# Substitutions in an antibody Fv against a Selenomonas DUF6883 protein

The binder covers a patch of strands and loops on a DUF6883 domain-containing protein from Selenomonas, a surface that mixes charged and nonpolar side chains.

Target sequence: MTLEIRGYGIAVFPKEKLTQYALNPAKDKHKAEAFYSALGYQIQDAEELMRNVSLHINDFAAVEKPDNGYGKRFQIRMALTGKNGKTANVMTAWIQDKDTEVVRLISIYVTR

Starting antibody Fv: VH: QVQLVQSGAEVKKPGASVKVSCKASGYNFDLLVIHWVRQAPGQGLEWMGRIAFKYGNTKYAPRLQDRVTMTRDTSTSTVYMELSSLRSEDTAVYYCARLPTDSKVYWGQGTTVTVSS VL: DVVMTQSPLSLPVTLGQPASISCKSSQSVETPSGKANLNWFQQRPGQSPRRLIYEASNRDSGVPDRFSGSGSGTDFTLKISRVEAEDVGVYYCMQSDFAPYTFGQGTRLEIK

Here is the predicted structure of the unmutated complex.
């Protein structure tokens, strides 16, 4: 999936970040359970979560991180209402690699 | 040296299509986003859209989205902009450009497209 | 679409005198974190455009320091502290906050 992040242009949000990691209890049980309990998302709901993120991400501030030599990094913390009707904070971490004009997702997780 | 080299001038009749090429050289083309901007004679600049070369995904200006198509050819490091159903008001210079936020900006030399009866 | 409105549209200036160009957007072109996605371009006669300013106030590489940008929200200004003969051309503001990216109408700078 691709989306636009204000001031960063095109961002790539691979479904695999959800199906292989963030929503996959076989890879990280705590993160997957947090998405289910906080927002009602399970691994089969990956596309719905991606759509929710895409719809709301530009309502929240990007916080840039120190340059580590590999590219521009930033985080966006979002208050999202999930499929279960509950609201929780979701952190997204992004990088624009040094040799690319496209931004890609590093990680996504439920946070306080 | 980084360059964006565009195809040559075109003369078209109303109702035809035109396809302008933009070839990148001097860097890794796979990592680019290429924008297209046009300028009618004596007029200002109009953003037409962009293509992310590696992923092939596009975004078009709403005024043009029914008539514009942007594609890329990974084997030749080339992007294409095609405009269909041409009208006289499509007469313009068409630019491809690399417009990163905080890196060097590059423009193609421009391609003049003339639409006349 | 975000409408960008420049003034003046025609700007005759005496060599060595300052010049000022206003650009107003129909809505804020700042991210929630305050990053202004406002650019200034110069187009000399017969040439491709050249970016002067990005993020409202940052000079692009190789741009003389007599050019400066300022502003926030919806109101932006390009200033030339001392106009030189090579500054003749048309100046455009452009918002890059969201696609479609949109330009102002242009300001034609001429030497009186």
């Amino acid at each position: 999936m691709t989306l636009e992040i204000r001031g960063y242009g095109i961002a790539v949000f691979p479904k695999e970040k959800l199906t292989q990691y963030a929503l996959n209890p076989a890879k990280d049980k705590h993160k997957a359970e947090a998405f289910y309990s906080a927002l009602g998302y399970q691994i089969q709901d990956a596309e719905e979560l991606m759509r929710n993120v895409s719809l709301h991400i530009n309502d929240f501030a990007a916080v840039e991180k120190p340059d580590n030599g590999y590219g521009k990094r930033f985080q966006i913390r979002m208050a999202l209402t999930g499929k279960n009707g509950k609201t929780a904070n979701v952190m997204t971490a992004w990088i624009q690699d040094k040799d690319t004009e496209v931004v890609r997702l590093i990680s996504i997780y439920v946070t306080r | 040296q980084v360059q964006l080299v565009q195809s040559g001038a075109e003369v078209k009749k109303p109702g035809a299509s035109v396809k302008v090429s933009c070839k990148a050289s001097g860097y890794n083309f796979d990592l680019l986003v290429i924008h297209w901007v046009r300028q009618a004679p004596g007029q200002g600049l109009e953003w037409m859209g962009r293509i992310a070369f590696k992923y092939g995904n596009t975004k078009y200006a709403p005024r043009l989205q029914d008539r514009v198509t942007m594609t890329r050819d990974t084997s030749t490091s080339t992007v294409y902009m095609e405009l269909s159903s041409l009208r006289s008001e499509d007469t313009a210079v068409y630019y491809c450009a690399r417009l990163p936020t905080d890196s060097k900006v590059y423009w193609g030399q421009g391609t003049t497209v003339t639409v006349s009866s | 679409d975000v409408v960008m409105t420049q003034s003046p549209l025609s700007l005759p200036v005496t060599l060595g005198q300052p010049a000022s160009i206003s650009c107003k957007s129909s809505q804020s072109v700042e991210t929630p974190s305050g990053k202004a996605n406002l650019n200034w371009f110069q187009q000399r006669p017969g040439q491709s455009p050249r970016r002067l300013i990005y993020e409202a106030s940052n000079r692009d590489s190789g741009v003389p320091d007599r050019f400066s940008g300022s502003g926030s929200g919806t109101d932006f200004t390009l200033k030339i502290s001392r106009v030189e003969a090579e500054d003749v051309g048309v100046y455009y503001c452009m918002q890059s906050d969201f696609a479609p990216y949109t330009f102002g109408q242009g300001t034609r700078l001429e030497i009186k």

All structures and binding outcomes here are computational estimates, and none has been measured. Binder residues are marked HC (heavy chain) or LC (light chain), and all others belong to the target. Numbering is sequential along each chain and follows no antibody scheme. Each variant is made from the current lead, the best design so far.

## LC Y101T

This substitution shrinks a CDR-L3 tyrosine to threonine. The starting design cannot be placed reliably on the target, so the tyrosine's partners are unknown. The predicted interface is likely worse than that of the current lead, and tyrosine stays. The variant's placement is also uncertain, leaving no contacts to explain the result.

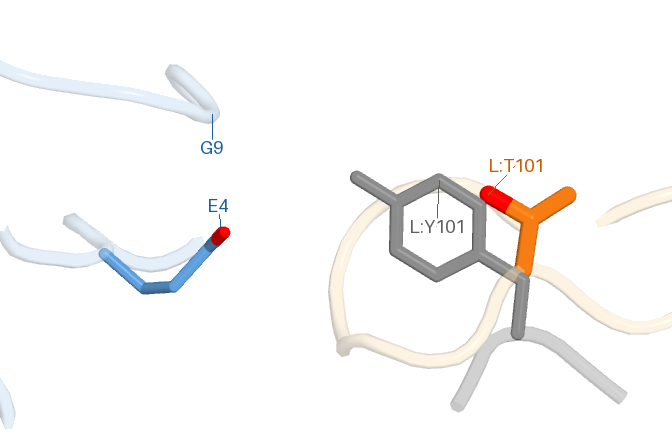
LC Y101T is shown with target E4 and G9, with the old side chain gray, the new one orange and target residues blue. Each close-up shows one of several predicted models, with close polar atoms joined by dashes; some don't hold up in repeat predictions, and the text doesn't count them.

## LC V29W and LC D97E

A CDR-L1 valine becomes tryptophan, and a CDR-L3 aspartate becomes glutamate. Neither original residue has contacts that can be trusted. The thing to know about this pair is that it weakens the predicted interaction, so both are dropped. The model still settles on no clear binding arrangement, and the two effects cannot be separated.

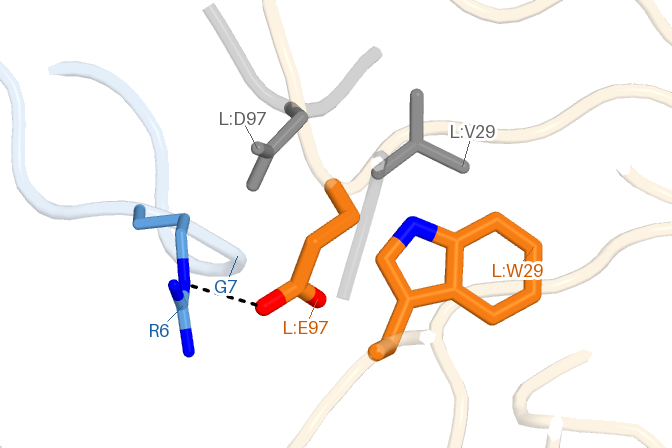
LC V29W and LC D97E are shown with target R6 and G7.

## LC T31R

Arginine replaces a CDR-L1 threonine whose partners are likewise unresolved. This substitution improves predicted affinity, and the variant becomes the current lead.

The complex now has a well-defined model. LC R31 lies against target G7 and Y8 and forms a salt bridge with E64. Its reach and positive charge probably outweigh any repulsion from nearby target K72.

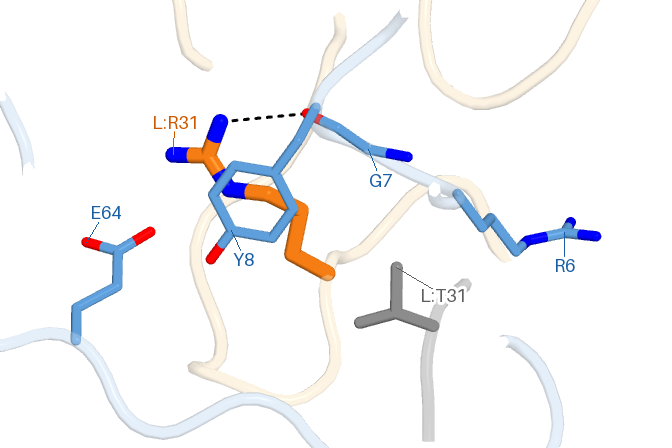
LC T31R is shown with target R6, G7, Y8 and E64.

## HC A52L and HC Y55W

In CDR-H2, HC A52 only grazes target I10, while HC Y55 rests on V12. With both enlarged, the variant is predicted to bind better, and both substitutions are carried forward.

HC L52 now packs against I10, HC W55 keeps the V12 contact, and HC P100 meets E101. Fuller burial of nonpolar I10 is a plausible reason, although neither substitution is tested alone.

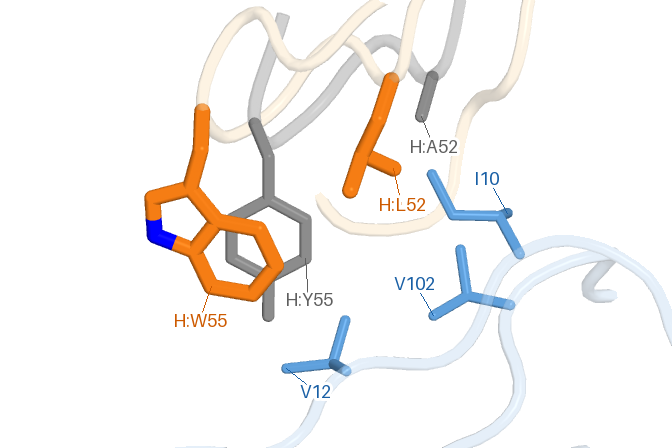
HC A52L and HC Y55W are shown with target I10, V12 and V102.

## HC L31D and HC T101R

HC L31 in CDR-H1 rests on target T100, and HC T101 in CDR-H3 scarcely reaches K72 and Q96. With these two substitutions, the modelled interaction is reinforced, and both enter the current lead.

HC D31 still touches T100. HC R101 lies against Y8 and hydrogen-bonds to Q96, which also gains a bond from HC D102. LC R31 no longer sits close to K72. The contacts suggest that the new arginine's reach helps, but the pair alone cannot establish this.

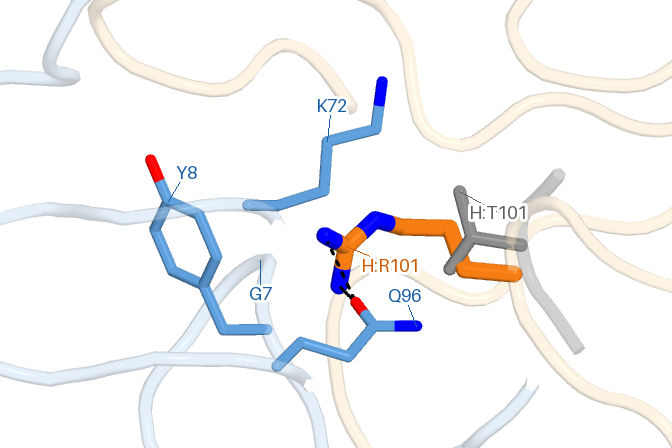
HC T101R is shown with target G7, Y8, K72 and Q96.

## HC R98F and LC D97E

HC R98 in CDR-H3 hydrogen-bonds to the backbone of target D99. LC D97 forms a salt bridge with R6 and a backbone-to-backbone bond with G7. In the predictions, this variant looks like a step backward, and it is set aside.

LC E97 keeps both interactions, but HC F98 only brushes D99 and E101, and both bonds to Q96 disappear. A disturbed CDR-H3 may be responsible, though either substitution could contribute.

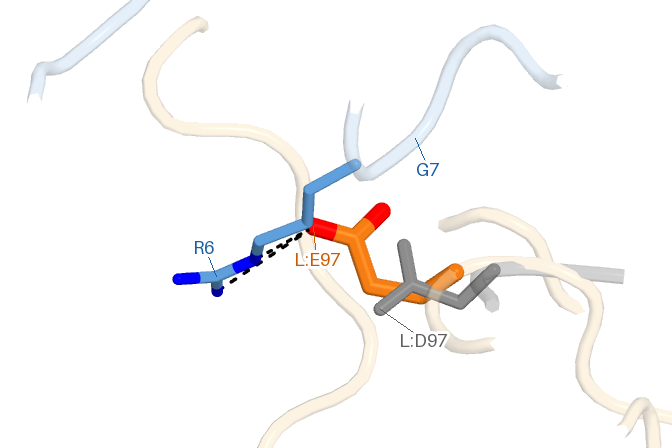
LC D97E is shown with target R6 and G7.

## HC H35N

HC H35 in CDR-H1 presses against target E101 and hydrogen-bonds to it. With asparagine here, the predicted interface is likely equal to that of the current lead, which keeps its histidine.

HC N35 makes no lasting contact. However, HC D31 gains hydrogen bonds to the backbones of E101 and V102, which may compensate.

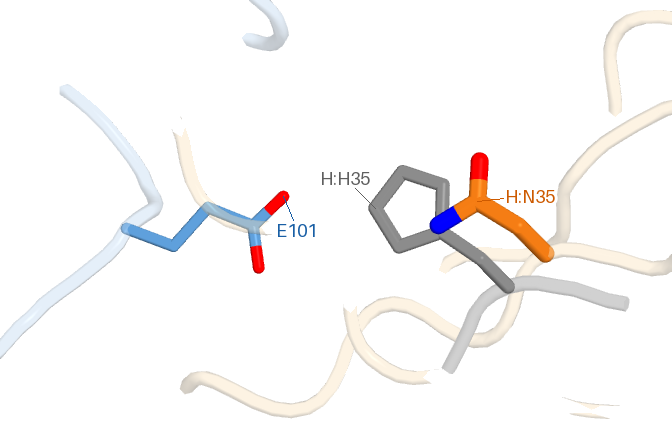
HC H35N is shown with target E101.

## HC R101F and LC Y101K

HC R101 contacts target Y8 and Q96, while LC Y101 skims E4 and G9. The point to take from this pair is that it leaves the computed interaction about as strong as before. Neither substitution is kept.

HC F101 spreads over G7, Y8 and G9, and LC K101 just reaches E101. The bonds to Q96 and two CDR-L3 contacts with E4 are lost. Aromatic packing may offset these losses.

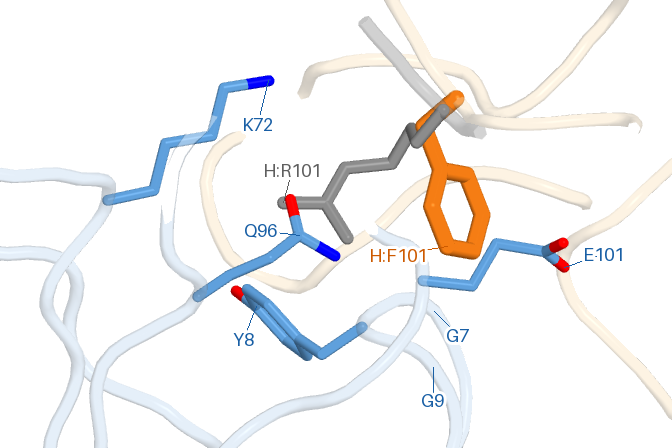
HC R101F is shown with target G7, Y8, G9, K72, Q96 and E101.

## HC D31F and HC R98A

HC D31 touches target T100, and HC R98 bonds to the D99 backbone. Substituting both leaves predicted affinity roughly as it is, and the current lead stands.

HC F31 settles on V12 and V102, HC A98 makes no stable contact, and both Q96 bonds vanish. New hydrophobic contact plausibly balances the lost polar interactions.

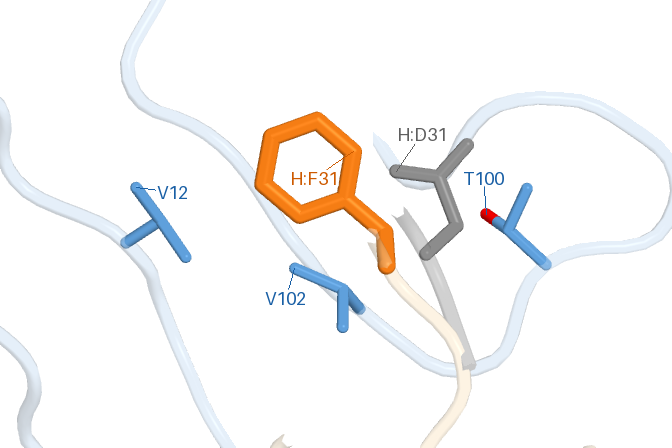
HC D31F is shown with target V12, T100 and V102.

## LC P32Q and LC F98N

LC P32 in CDR-L1 rests on target A62, and LC F98 in CDR-L3 lies against E4 and R6. The variant is expected to bind about the same and is not adopted.

LC Q32 touches A61 instead, LC N98 hardly meets R6, and the LC A99 backbone loses its bond to E4. These contacts may contribute little, unless the two effects cancel.

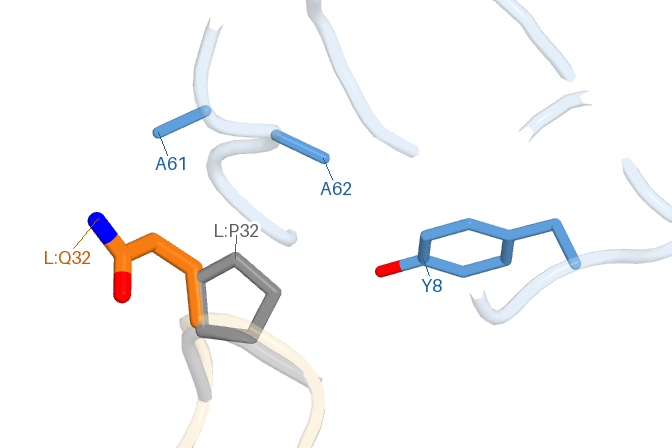
LC P32Q is shown with target Y8, A61 and A62.

## HC Y27F and LC R31Q

HC Y27 in CDR-H1 hydrogen-bonds to the target D99 backbone. LC R31 covers G7 and Y8 and pairs with E64. Owing to these substitutions, the predicted interaction is undermined, and both are discarded.

HC F27, lacking the hydroxyl, loses its contact. LC Q31 still covers G7 and Y8 and bonds to the R6 backbone, but the salt bridge is gone, as is the bond from LC S33 to E64. Charge therefore seems to matter here, although HC Y27F may share the cost.

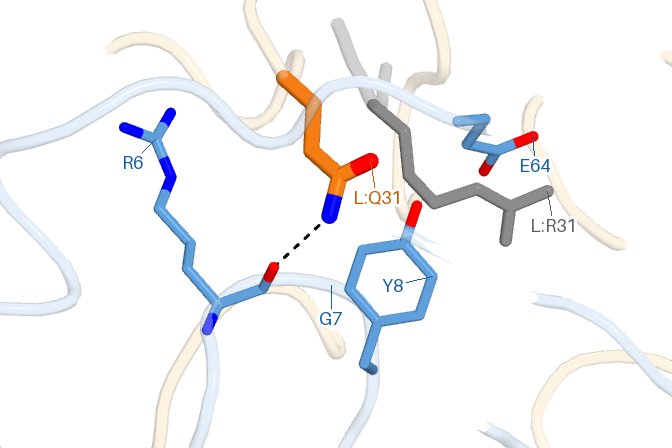
LC R31Q is shown with target R6, G7, Y8 and E64.

## HC S103G and LC K35R

HC S103 in CDR-H3 touches target D99. LC K35 in CDR-L1 forms a salt bridge with E64 while lying near K72. As modelled, the variant looks like a setback, and the current lead is unchanged.

Neither new residue holds a contact, and LC R31 also loses its bridge to E64. Arginine preserves the charge, but its bulkier tip may not fit the lysine's site. Glycine may also loosen CDR-H3.

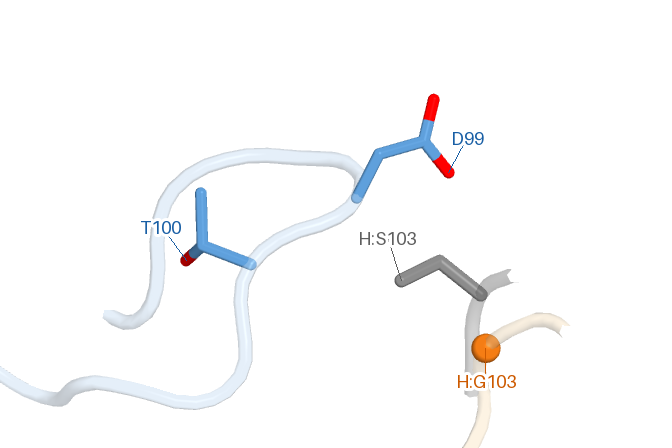
HC S103G is shown with target D99 and T100.

## LC D97F

LC D97 pairs with target R6 through its charge and with G7 through its backbone. With phenylalanine here, the predicted interface is likely better than that of the current lead, and the substitution is kept.

LC F97 retains the backbone bond and packs against R6 and G7, while contacts with A62 and E4 are lost elsewhere. A ring covering this loop may be worth more than a salt bridge, whose charges must shed water to pair.

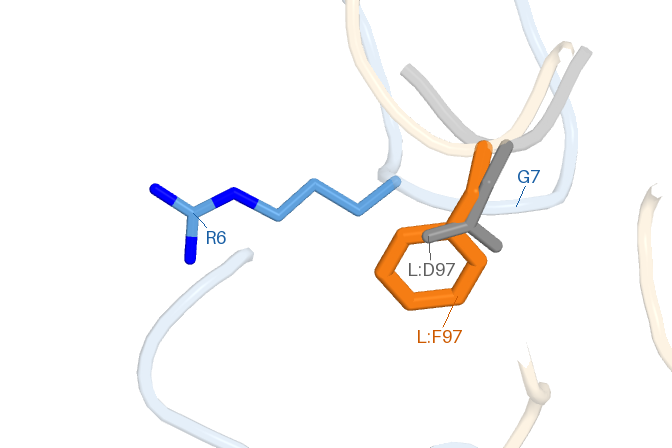
LC D97F is shown with target R6 and G7.

## HC R101T

This substitution restores the starting threonine in place of the arginine that contacts target Y8 and Q96. The key result is that it weakens the predicted interaction, so arginine stays.

HC T101 only grazes K72 and Q96. HC D102 loses its Q96 bond, and HC P100 loses E101. A new salt bridge from LC E55 to K72 apparently cannot compensate. This variant isolates the advantage of arginine over threonine. Because phenylalanine is tolerated alongside LC Y101K, reaching Y8 probably matters more than charge.

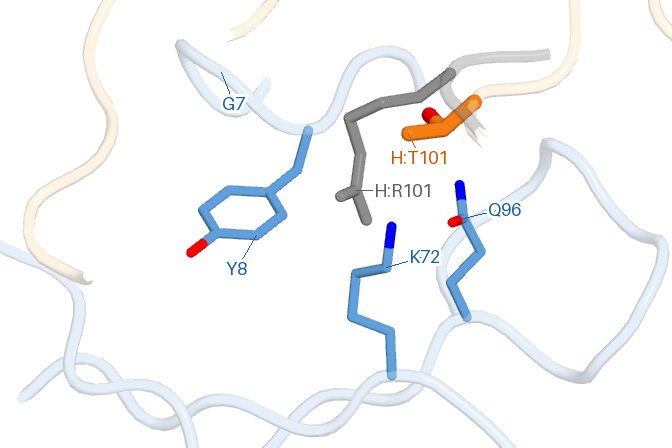
HC R101T is shown with target G7, Y8, K72 and Q96.

## HC L31D, A52L, Y55W and T101R with LC T31R and D97F

The best design overall carries these six substitutions. It is predicted to bind far better than the start, and its interface is modelled with confidence.

Final sequence: VH: QVQLVQSGAEVKKPGASVKVSCKASGYNFDDLVIHWVRQAPGQGLEWMGRILFKWGNTKYAPRLQDRVTMTRDTSTSTVYMELSSLRSEDTAVYYCARLPRDSKVYWGQGTTVTVSS VL: DVVMTQSPLSLPVTLGQPASISCKSSQSVERPSGKANLNWFQQRPGQSPRRLIYEASNRDSGVPDRFSGSGSGTDFTLKISRVEAEDVGVYYCMQSFFAPYTFGQGTRLEIK

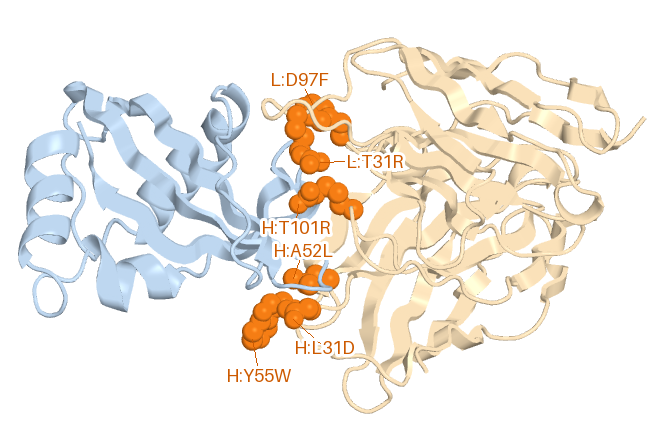
The whole final complex is shown with the target pale blue, the binder pale orange and side chains that differ from the start as orange spheres.

The predictions favor large side chains over the target's R6, G7 and Y8: arginine at LC 31, phenylalanine at LC 97, and arginine or perhaps an aromatic residue at HC 101. They also favor surrounding target E64 with the positive charges of LC R31 and LC K35 and a hydrogen bond from LC S33. Target I10 appears to suit a hydrophobic partner such as HC L52, whose benefit is seen only together with HC W55.

There seems to be more freedom at HC 31, HC 35, LC 32 and LC 98. The predictions argue against a short threonine at LC 31 or HC 101 and against changes that break the E64 salt bridges, even when they preserve charge. They also suggest caution with phenylalanine at HC 27 or HC 98, glycine at HC 103 and glutamate at LC 97, although each is tested only as part of a pair.